The binder covered the end of one target helix, the loop leading out of it and an acidic stretch of the next helix. The target was a helix-hairpin-helix DNA-binding motif class 1 domain-containing protein from Pseudomonadaceae, and the binder was an antibody Fv.

Target sequence: MRFIWIVTLLVLLSPWASACETDRGSAAKVISSLEQASLNINVADVTALQRLRGIGAVKAQAIVEHRQTHGAFASVDELLEVKGIGKALLQRNRTLLTVD

Starting design: VH: QVQLVQSGAEVKKPGASVKVSCKASGYTFTQYSIHWVRQAPGQGLEWMGYILTSMGTASYHQNFKDRVTMTRDTSISTAYMELSRLRSDDTAVYYCARVSQSKPGVYGFGIWGQGTTVTVSS VL: DIVMSQSPSSLSASVGDRVTITCKSSQSLLAPYAGRNYLAWYQQKPGKSPKLLIYWASSLASGVPDRFSGSGSGTDFTLTISSLQPEDFATYYCQQRSGYWTFGQGTKLEIK

Computed backbone of the complex, before any changes:
């Protein structure tokens, strides 16, 4: 975790001079990339899962617990087996999710 | 190669406690829970509970809830099951198990430790 | 708890026989959203750890010979060995995971 933070800081410093002009463009691209990237519910950690709409720490932990104890999700729809995850919540996030 | 290797056989007296270890290798320990299953001589398999290795929280079958503690040490990829206030009917082989690693949708306990025989006798 | 009942408790059969073992659950094991049955079958030989044979009631686990098959849905499930081999001497367990993880009491298969 400390190494990841240090590497992130160095990356920010390294492209900072060239990325000052791209700070807004780079930030928009990074935000767009993160928002458009499919999230694999079989490998995503609790932090990554919390980027989903309506998924806080409790629901993210429930997703991770379910796959670790019951096995990998066969489909995105299997999230409905996880306590606290209903059809509306799944529908809001469906295009962001994958099992592969 | 994914493996679960358990501690050796134990002989205990009634009223004592036993702590069985299960050392994992060949995978990222914190990505899978460790389940505990026991088998008394000549009897079937009895699920006891699991430890969520990422968080260190456990869930127990109600039959064991008052006497079992499941823990883990992530620094050595090892899960533990401790059963207290032992009785003669706690004599059994104790297994740790993990769900199959695999392609999406495969489930079941595909990975088992070799078992630990615990004998409770006077 | 979901109760799992296996039948028969034991049986003897000859090499080459077709063997059928049944498993009944006290509640449906059909997952309403996954559309799959949370039922597995295990083989256990004396002195060995259990081995996963079948998951999702009918899916063959990796490395399991195709003479093993599973069928059924809801509350009634069957493990079939189409042509019994000498190495199939074992005890067989069904398992559910719709609630806790509950095993059937086992079926001991003896080879004549």
């Amino acid at each position: 975790m400390r190494f990841i933070w240090i590497v992130t800081l160095l990356v920010l410093l390294s492209p900072w001079a060239s990325a000052c002009e791209t700070d807004r463009g780079s930030a928009a691209k990074v935000i767009s990339s993160l928002e458009q990237a499919s999230l694999n519910i079989n490998v995503a950690d609790v932090t990554a899962l919390q980027r989903l709409r309506g998924i806080g720490a409790v629901k993210a932990q429930a997703i991770v617990e379910h796959r670790q104890t019951h096995g990998a999700f066969a489909s995105v729809d299997e999230l409905l087996e996880v306590k606290g995850i209903g059809k509306a919540l799944l529908q809001r996030n469906r295009t962001l999710l994958t099992v592969d | 190669q994914v493996q679960l290797v358990q501690s050796g056989a134990e002989v205990k007296k009634p009223g004592a406690s036993v702590k069985v270890s299960c050392k994992a290798s060949g995978y990222t320990f914190t990505q899978y829970s460790i389940h505990w299953v026991r088998q008394a001589p000549g009897q079937g398999l009895e699920w006891m509970g699991y430890i969520l290795t990422s968080m260190g929280t456990a869930s127990y079958h109600q039959n064991f809830k008052d006497r079992v503690t499941m823990t883990r040490d992530t620094s050595i990829s090892t899960a533990y099951m401790e059963l207290s206030r032992l009785r003669s009917d706690d004599t059994a082989v104790y297994y740790c198990a993990r769900v199959s690693q695999s392609k999406p949708g495969v489930y079941g306990f595909g990975i088992w430790g070799q078992g630990t025989t615990v004998t409770v006798s006077s | 708890d979901i109760v799992m009942s296996q039948s028969p408790s034991s049986l003897s059969a000859s090499v080459g026989d077709r063997v059928t073992i049944t498993c009944k659950s006290s509640q449906s094991l059909l997952a309403p959203y996954a559309g799959r049955n949370y039922l597995a079958w295990y083989q256990q030989k004396p002195g060995k750890s259990p081995k996963l044979l079948i998951y999702w009631a009918s899916s063959l686990a990796s490395g399991v010979p195709d003479r093993f098959s599973g069928s059924g849905s809801g509350t009634d499930f069957t493990l079939t060995i189409s042509s019994l081999q000498p190495e199939d001497f074992a005890t067989y367990y069904c398992q559910q995971r719709s609630g806790y993880w509950t095993f059937g009491q086992g079926t001991k298969l003896e080879i004549k």

All structures and binding outcomes here were predicted, not measured. Binder residues carry H: or L: for the heavy or light chain, target residues have no prefix, and numbering is sequential along each chain. Each design was made from the running best, initially the starting design.

The L:Y38R/L:W101I variant's predicted affinity sank below the running best. L:W101 in CDR-L3 had rested against T69 and H70, whereas the smaller isoleucine kept no steady contact. In CDR-L1, arginine only grazed E81, as tyrosine had, and brushed H66. Losing the indole's broad surface was a plausible cost, though the mutations were not tested separately.

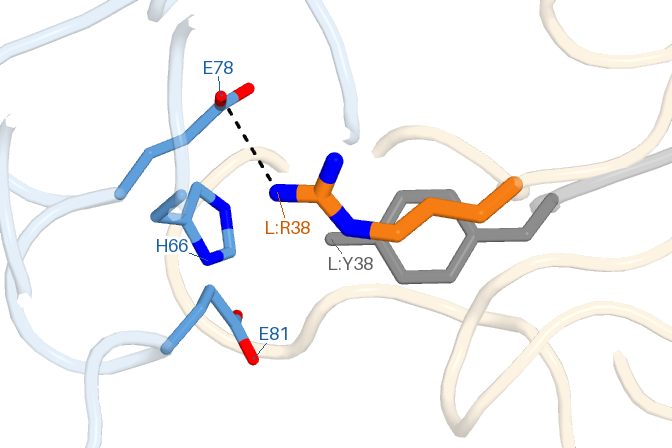
L:Y38R near H66, E78 and E81, with the old side chain gray, the new one orange and target residues blue. The close-ups each come from a single predicted structure, whose polar contacts are dashed; the text goes by what most predictions agree on, which may be fewer bonds.

Our model estimated that H:Q31L/H:L52H diminished binding. Position H:31 in CDR-H1 only skimmed Q68 with either side chain. In CDR-H2, histidine kept leucine's contact with E65 and added packing and a hydrogen bond with Q68. These contacts did not explain the decline.

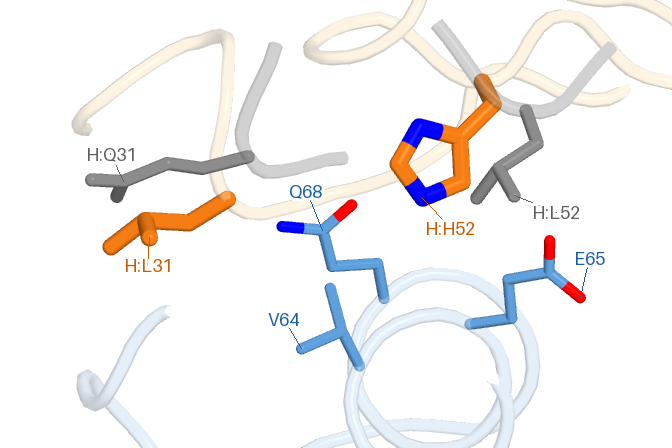
H:L52H and H:Q31L with target V64, E65 and Q68.

With H:Y50E/H:S54I, the binder was expected to hold the target less strongly. H:Y50 in CDR-H2 had hydrogen-bonded to E65, while glutamate bonded to T69 instead, and H:H35 lost its bond to the T69 backbone. H:I54 lay more closely against Q68 than serine had. Placing an acid near E65 may have outweighed that added packing.

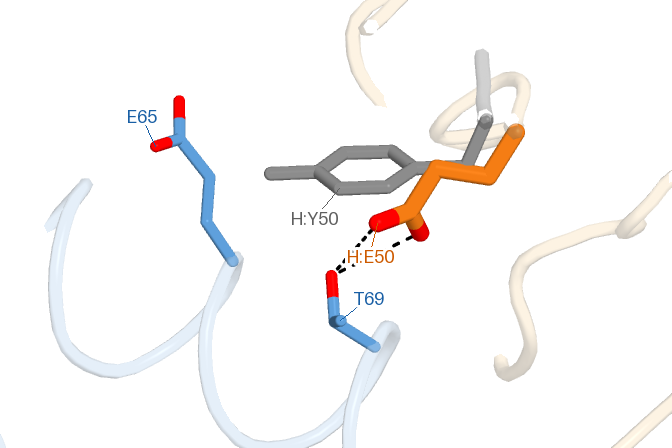
H:Y50E with target E65 and T69.

As a result of H:Q31R, predicted affinity held about level, and the mutation was not kept. Arginine, like glutamine, made only glancing contact with Q68, so its charge apparently found no partner.

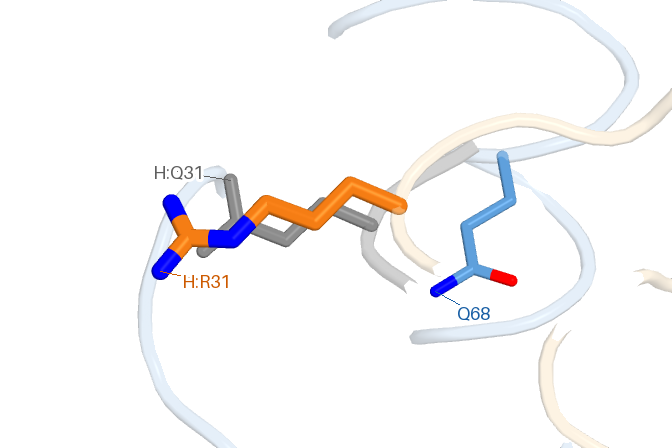
H:Q31R beside target Q68.

The binder with H:Q31H/H:V99W was a far weaker predicted hit than the running best. It could not be placed reliably on the target, leaving no new contacts to read. H:Q31 had been peripheral, but H:V99 in CDR-H3 had sat against H70 and G71, where tryptophan may have been too bulky.

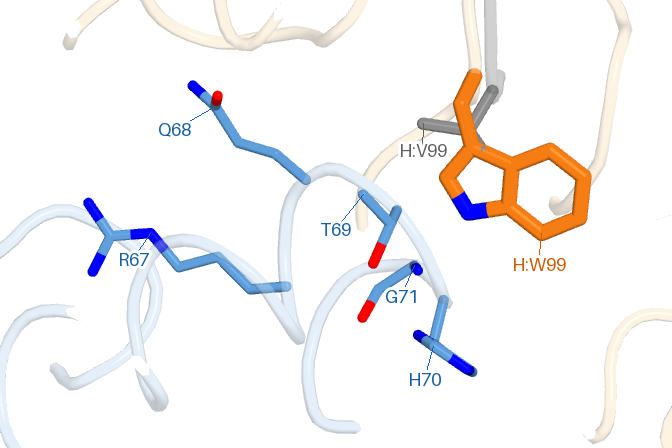
H:V99W with the target stretch from R67 to G71.

Versus the running best, H:Y50L/H:V106W was predicted to bind far worse. The arrangement of the complex was again uncertain. Leucine lacked the hydroxyl that had linked H:Y50 to E65, and tryptophan added bulk where H:V106 had skirted G71 and A72. Either change could have been responsible.

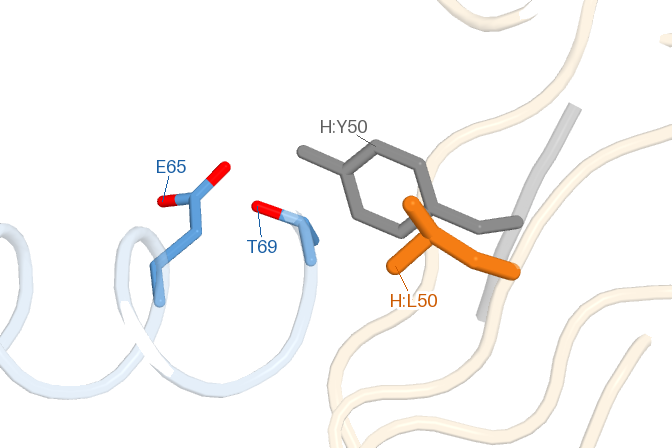
H:Y50L with target E65 and T69.

The H:S33I/H:P104T variant's computed affinity fell below the running best. H:S33 in CDR-H1 had touched T69 and shared a backbone-to-backbone hydrogen bond with Q68. Isoleucine merely leaned on Q68, and the bonds from H:T30 to Q68 and H:H35 to T69 also disappeared, suggesting that the branched side chain held the loop off the helix. In CDR-H3, threonine traded proline's contact with target V99 for a faint one with A74.

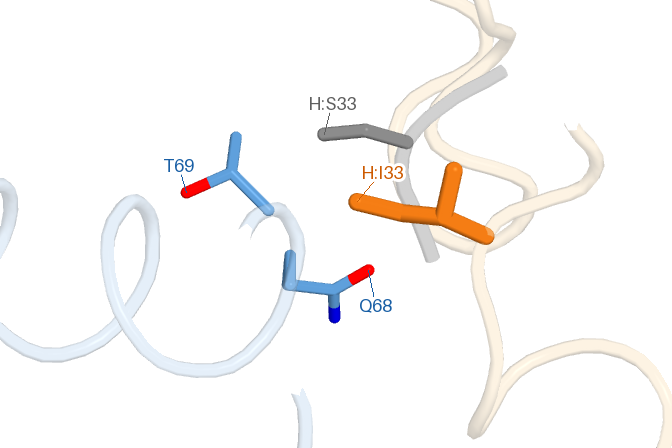
H:S33I with target Q68 and T69.

Our model estimated that H:Y32E/L:Y33Q weakened binding. Position H:32 stayed at the fringe of Q68. L:Y33 in CDR-L1 had lain against L80 and K87, whereas glutamine met L80 and E81 and bonded to E81 through its backbone. Lost aromatic surface or added negative charge near an acidic site could have accounted for the drop.

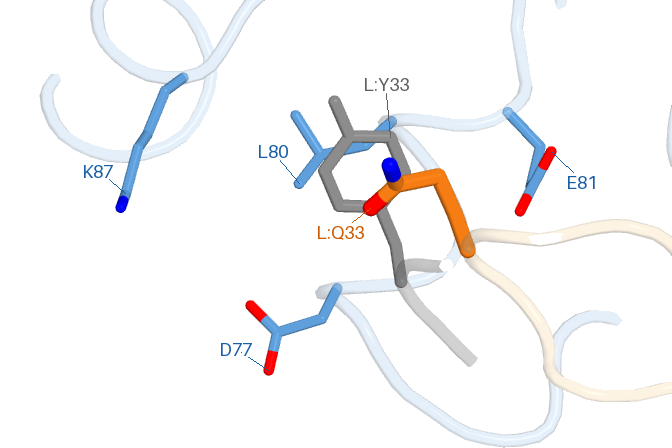
L:Y33Q with target D77, L80, E81 and K87.

Once given H:P104Q/L:P32N, the binder was predicted to bind less strongly. Glutamine lost proline's contact with target V99 and found no lasting replacement. L:N32 gained a backbone hydrogen bond to E81, which proline had only brushed. However, H:H35, H:V99 and L:R97 lost contacts along T69 to G71, so removing the prolines may have loosened the loops around the helix end.

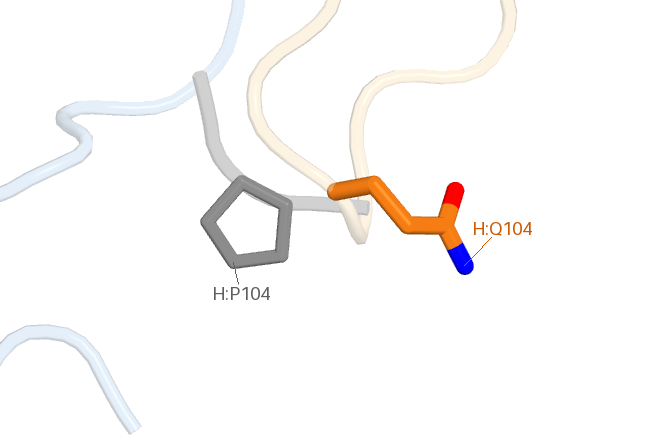
H:P104Q with the old binder laid onto the new pose and no target residue close enough to draw.

With H:P104E alone, computed affinity decreased. Glutamate left target V99 and scarcely reached A74. H:V106 replaced H:V99 against G71, and the light chain gained backbone bonds to H70 and E81. Proline's rigidity or nonpolar contact seemed to suit this position better than a flexible acid.

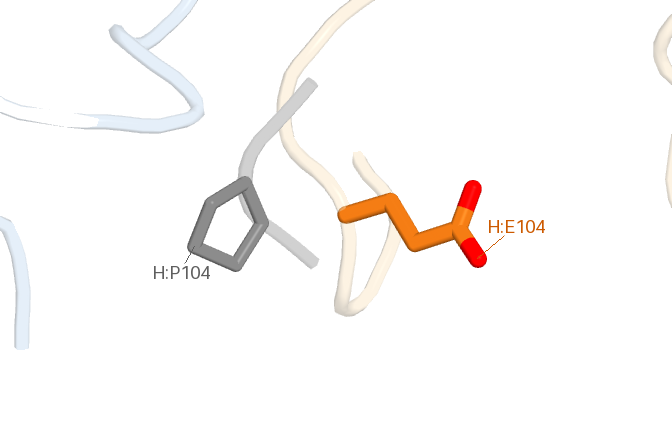
H:P104E, with the old binder overlaid on the new pose and no target residue within drawing range.

The H:V99R/H:P104E design was modelled as a far weaker hit than the running best. No dependable bound structure emerged. Since H:P104E alone had done less harm, the extra loss pointed to arginine, probably too long and polar for valine's place against H70 and G71.

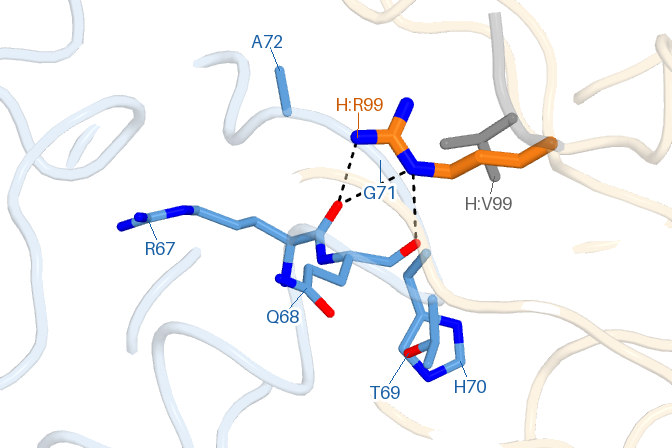
H:V99R with the target stretch from R67 to A72.

Versus the running best, H:S33G bound better in the prediction and was carried forward. Glycine gave up serine's contact with T69 but kept the backbone bond to Q68. H:H35 now pressed against T69, and H:T53 hydrogen-bonded to Q68 through backbone and side chain, although L:A34 left E78. Removing the side chain probably let the heavy chain settle closer around the helix, consistent with the decline when isoleucine was present.

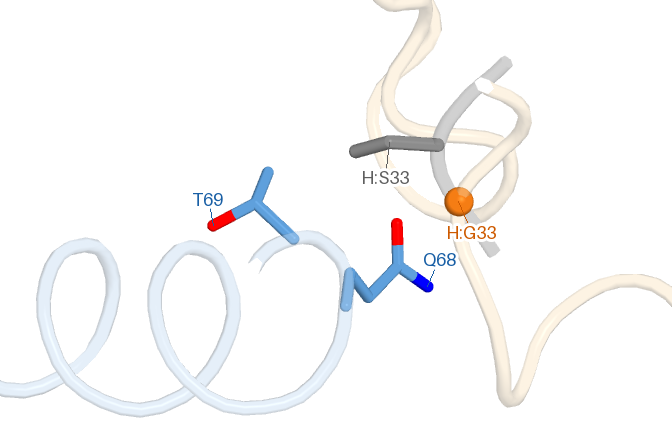
H:S33G with target Q68 and T69.

The L:Y33I/L:R97S variant's predicted affinity rose above the running best, and both mutations were kept. In the H:S33G background, L:Y33 had spread across D77, E78, L80 and E81, while isoleucine only grazed L80 and I85. In CDR-L3, serine replaced arginine's packing and hydrogen bond at H70 with a backbone bond. Meanwhile, H:Y107 moved from E78 to H66, and H:Y32 met A72. The smaller side chains may have let neighbouring loops fit better, but neither could be credited alone.

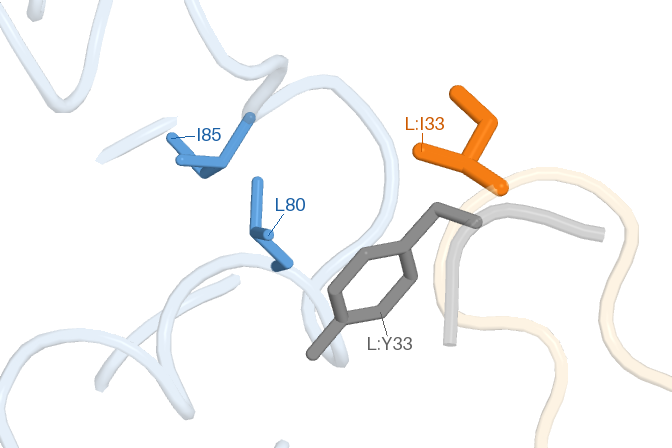
L:Y33I with target L80 and I85, the old binder laid onto the new pose.

Our model estimated that H:V106S/L:Y38K reduced binding. L:Y38 had rested on H66 and H70 while hydrogen-bonding to E81. Lysine formed a salt bridge with E81 but left both histidines, and the charge pair may not have repaid the lost ring. Position H:106 remained marginal, though nearby H:S100 lost its bond to the A72 backbone.

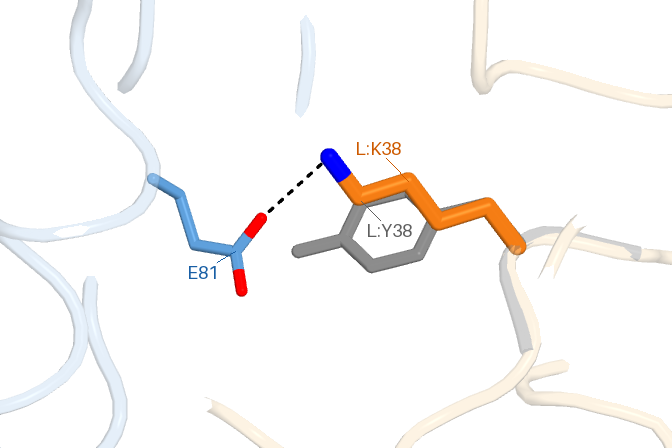
L:Y38K with target E81, the old binder laid onto the new pose.

With H:L52F/L:S97R, the binder was expected to bind far less strongly. Phenylalanine extended leucine's E65 contact to V64 and Q68, and the restored arginine lay against H70 and bonded to its backbone. The whole binder shifted, gaining a salt bridge from L:R36 to E78 but losing hydrogen bonds from H:T53 and H:S54 to Q68. The added bulk at either position may have pried CDR-H2 out of place.

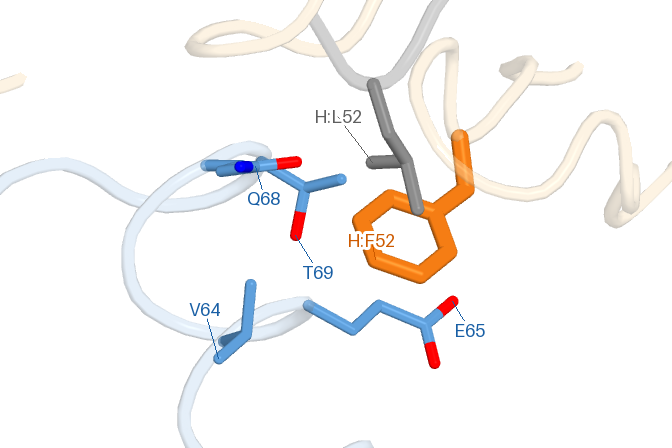
H:L52F with target V64, E65, Q68 and T69.

As a result of H:V99H/H:Y107H, predicted affinity decreased. H:H99 bonded to the R67 backbone and exchanged valine's T69 contact for Q68. H:H107 retained only H70, whereas tyrosine had also reached H66, G71 and E81. H:Y32, H:S100 and H:P104 lost contacts with A72, suggesting a poorer fit along the target loop.

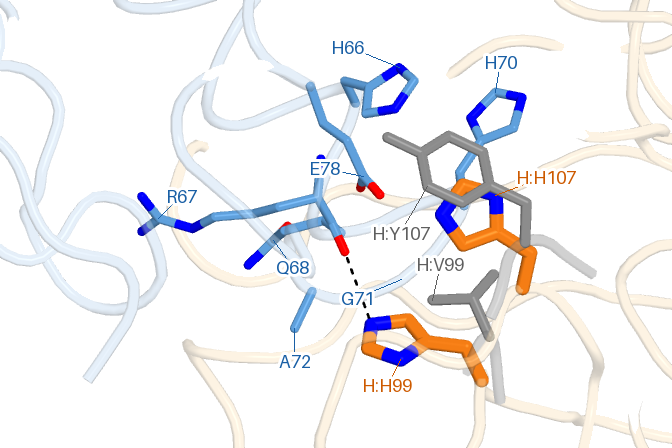
H:Y107H and H:V99H with target H66, R67, Q68, H70, G71, A72 and E78.

The binder with H:V99F/H:P104R was a far weaker computed hit than the running best. Phenylalanine kept T69 and H70 but lost G71, and arginine gave up proline's contact with A72 without settling elsewhere. The bonds from H:S100 and H:G105 to the A72 backbone vanished too. Crowding at H:99, loss of the proline or both may have displaced CDR-H3.

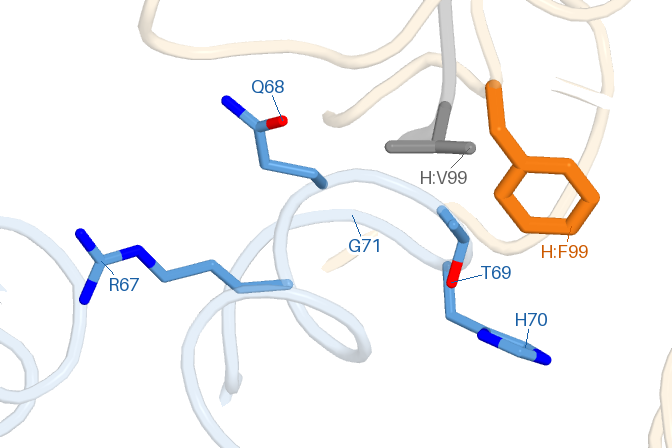
H:V99F with the target stretch from R67 to G71.

Versus the running best, H:Q31R/H:Y107K was predicted to bind better, and both mutations were kept. Lysine gave up tyrosine's contacts with H66, H70 and E81 but stayed against G71, bonded to the A72 backbone and formed a salt bridge with E78. H:P104 took over the backbone bond to A72 from H:G105. H:R31 only brushed N42, V43 and Q68, where glutamine had rested on V43. Lysine, whose amine suited both a carbonyl and an acid, was the likelier contributor, since H:Q31R alone had been neutral, albeit in an earlier background.

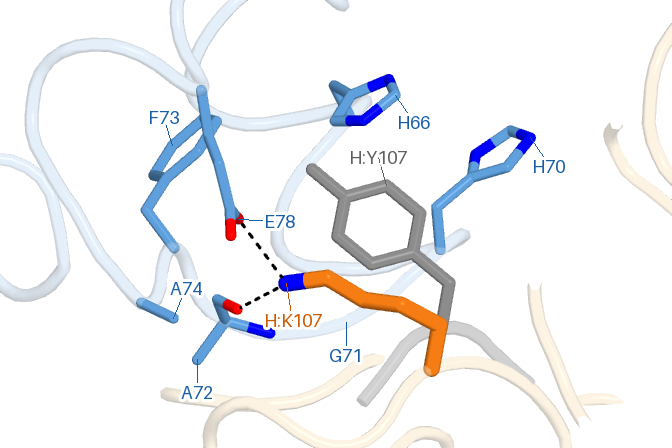
H:Y107K with target H66, H70, the G71 to A74 loop and E78.

That design was the overall best. It carried H:Q31R/H:S33G/H:Y107K/L:Y33I/L:R97S, had a confidently modelled interface and was predicted to bind far better than the start.

Final design: VH: QVQLVQSGAEVKKPGASVKVSCKASGYTFTRYGIHWVRQAPGQGLEWMGYILTSMGTASYHQNFKDRVTMTRDTSISTAYMELSRLRSDDTAVYYCARVSQSKPGVKGFGIWGQGTTVTVSS VL: DIVMSQSPSSLSASVGDRVTITCKSSQSLLAPIAGRNYLAWYQQKPGKSPKLLIYWASSLASGVPDRFSGSGSGTDFTLTISSLQPEDFATYYCQQSSGYWTFGQGTKLEIK

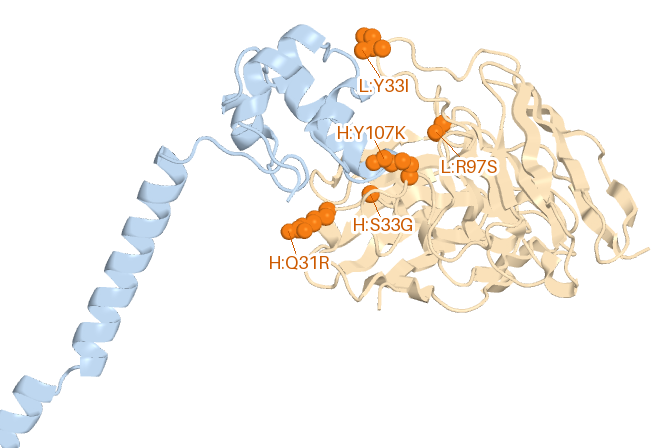
The whole final complex, with the target pale blue, the binder pale orange and side chains that differ from the start as orange spheres.

The predictions favored a close fit around the helix end and loop from Q68 to A72, held largely by hydrogen bonds involving backbone. Glycine at H:33 was the only improvement isolated by a single mutation, and it joined H:T30, H:T53 and H:S54 around Q68. H:H35, H:Y50 and L:W101 set rings against T69, with the tyrosine also bonding to E65 beside H:L52. Compact valine at H:99 and proline at H:104 appeared to keep CDR-H3 along the target loop.

On the acidic helix, the favored design offered lysine at H:107 to E78, and L:R36 and L:Y38 to E81, with that tyrosine also covering H70. Isoleucine at L:33 near L80 and serine at L:97 near H70 were favored as a pair. The predictions argued against larger residues at H:33, H:52 or H:99, replacing H:P104, and removing the rings at H:50, L:38 or L:101, although most of that evidence came from paired mutations. A new salt bridge or broader local contact was often not enough when the hold on Q68 to A72 loosened.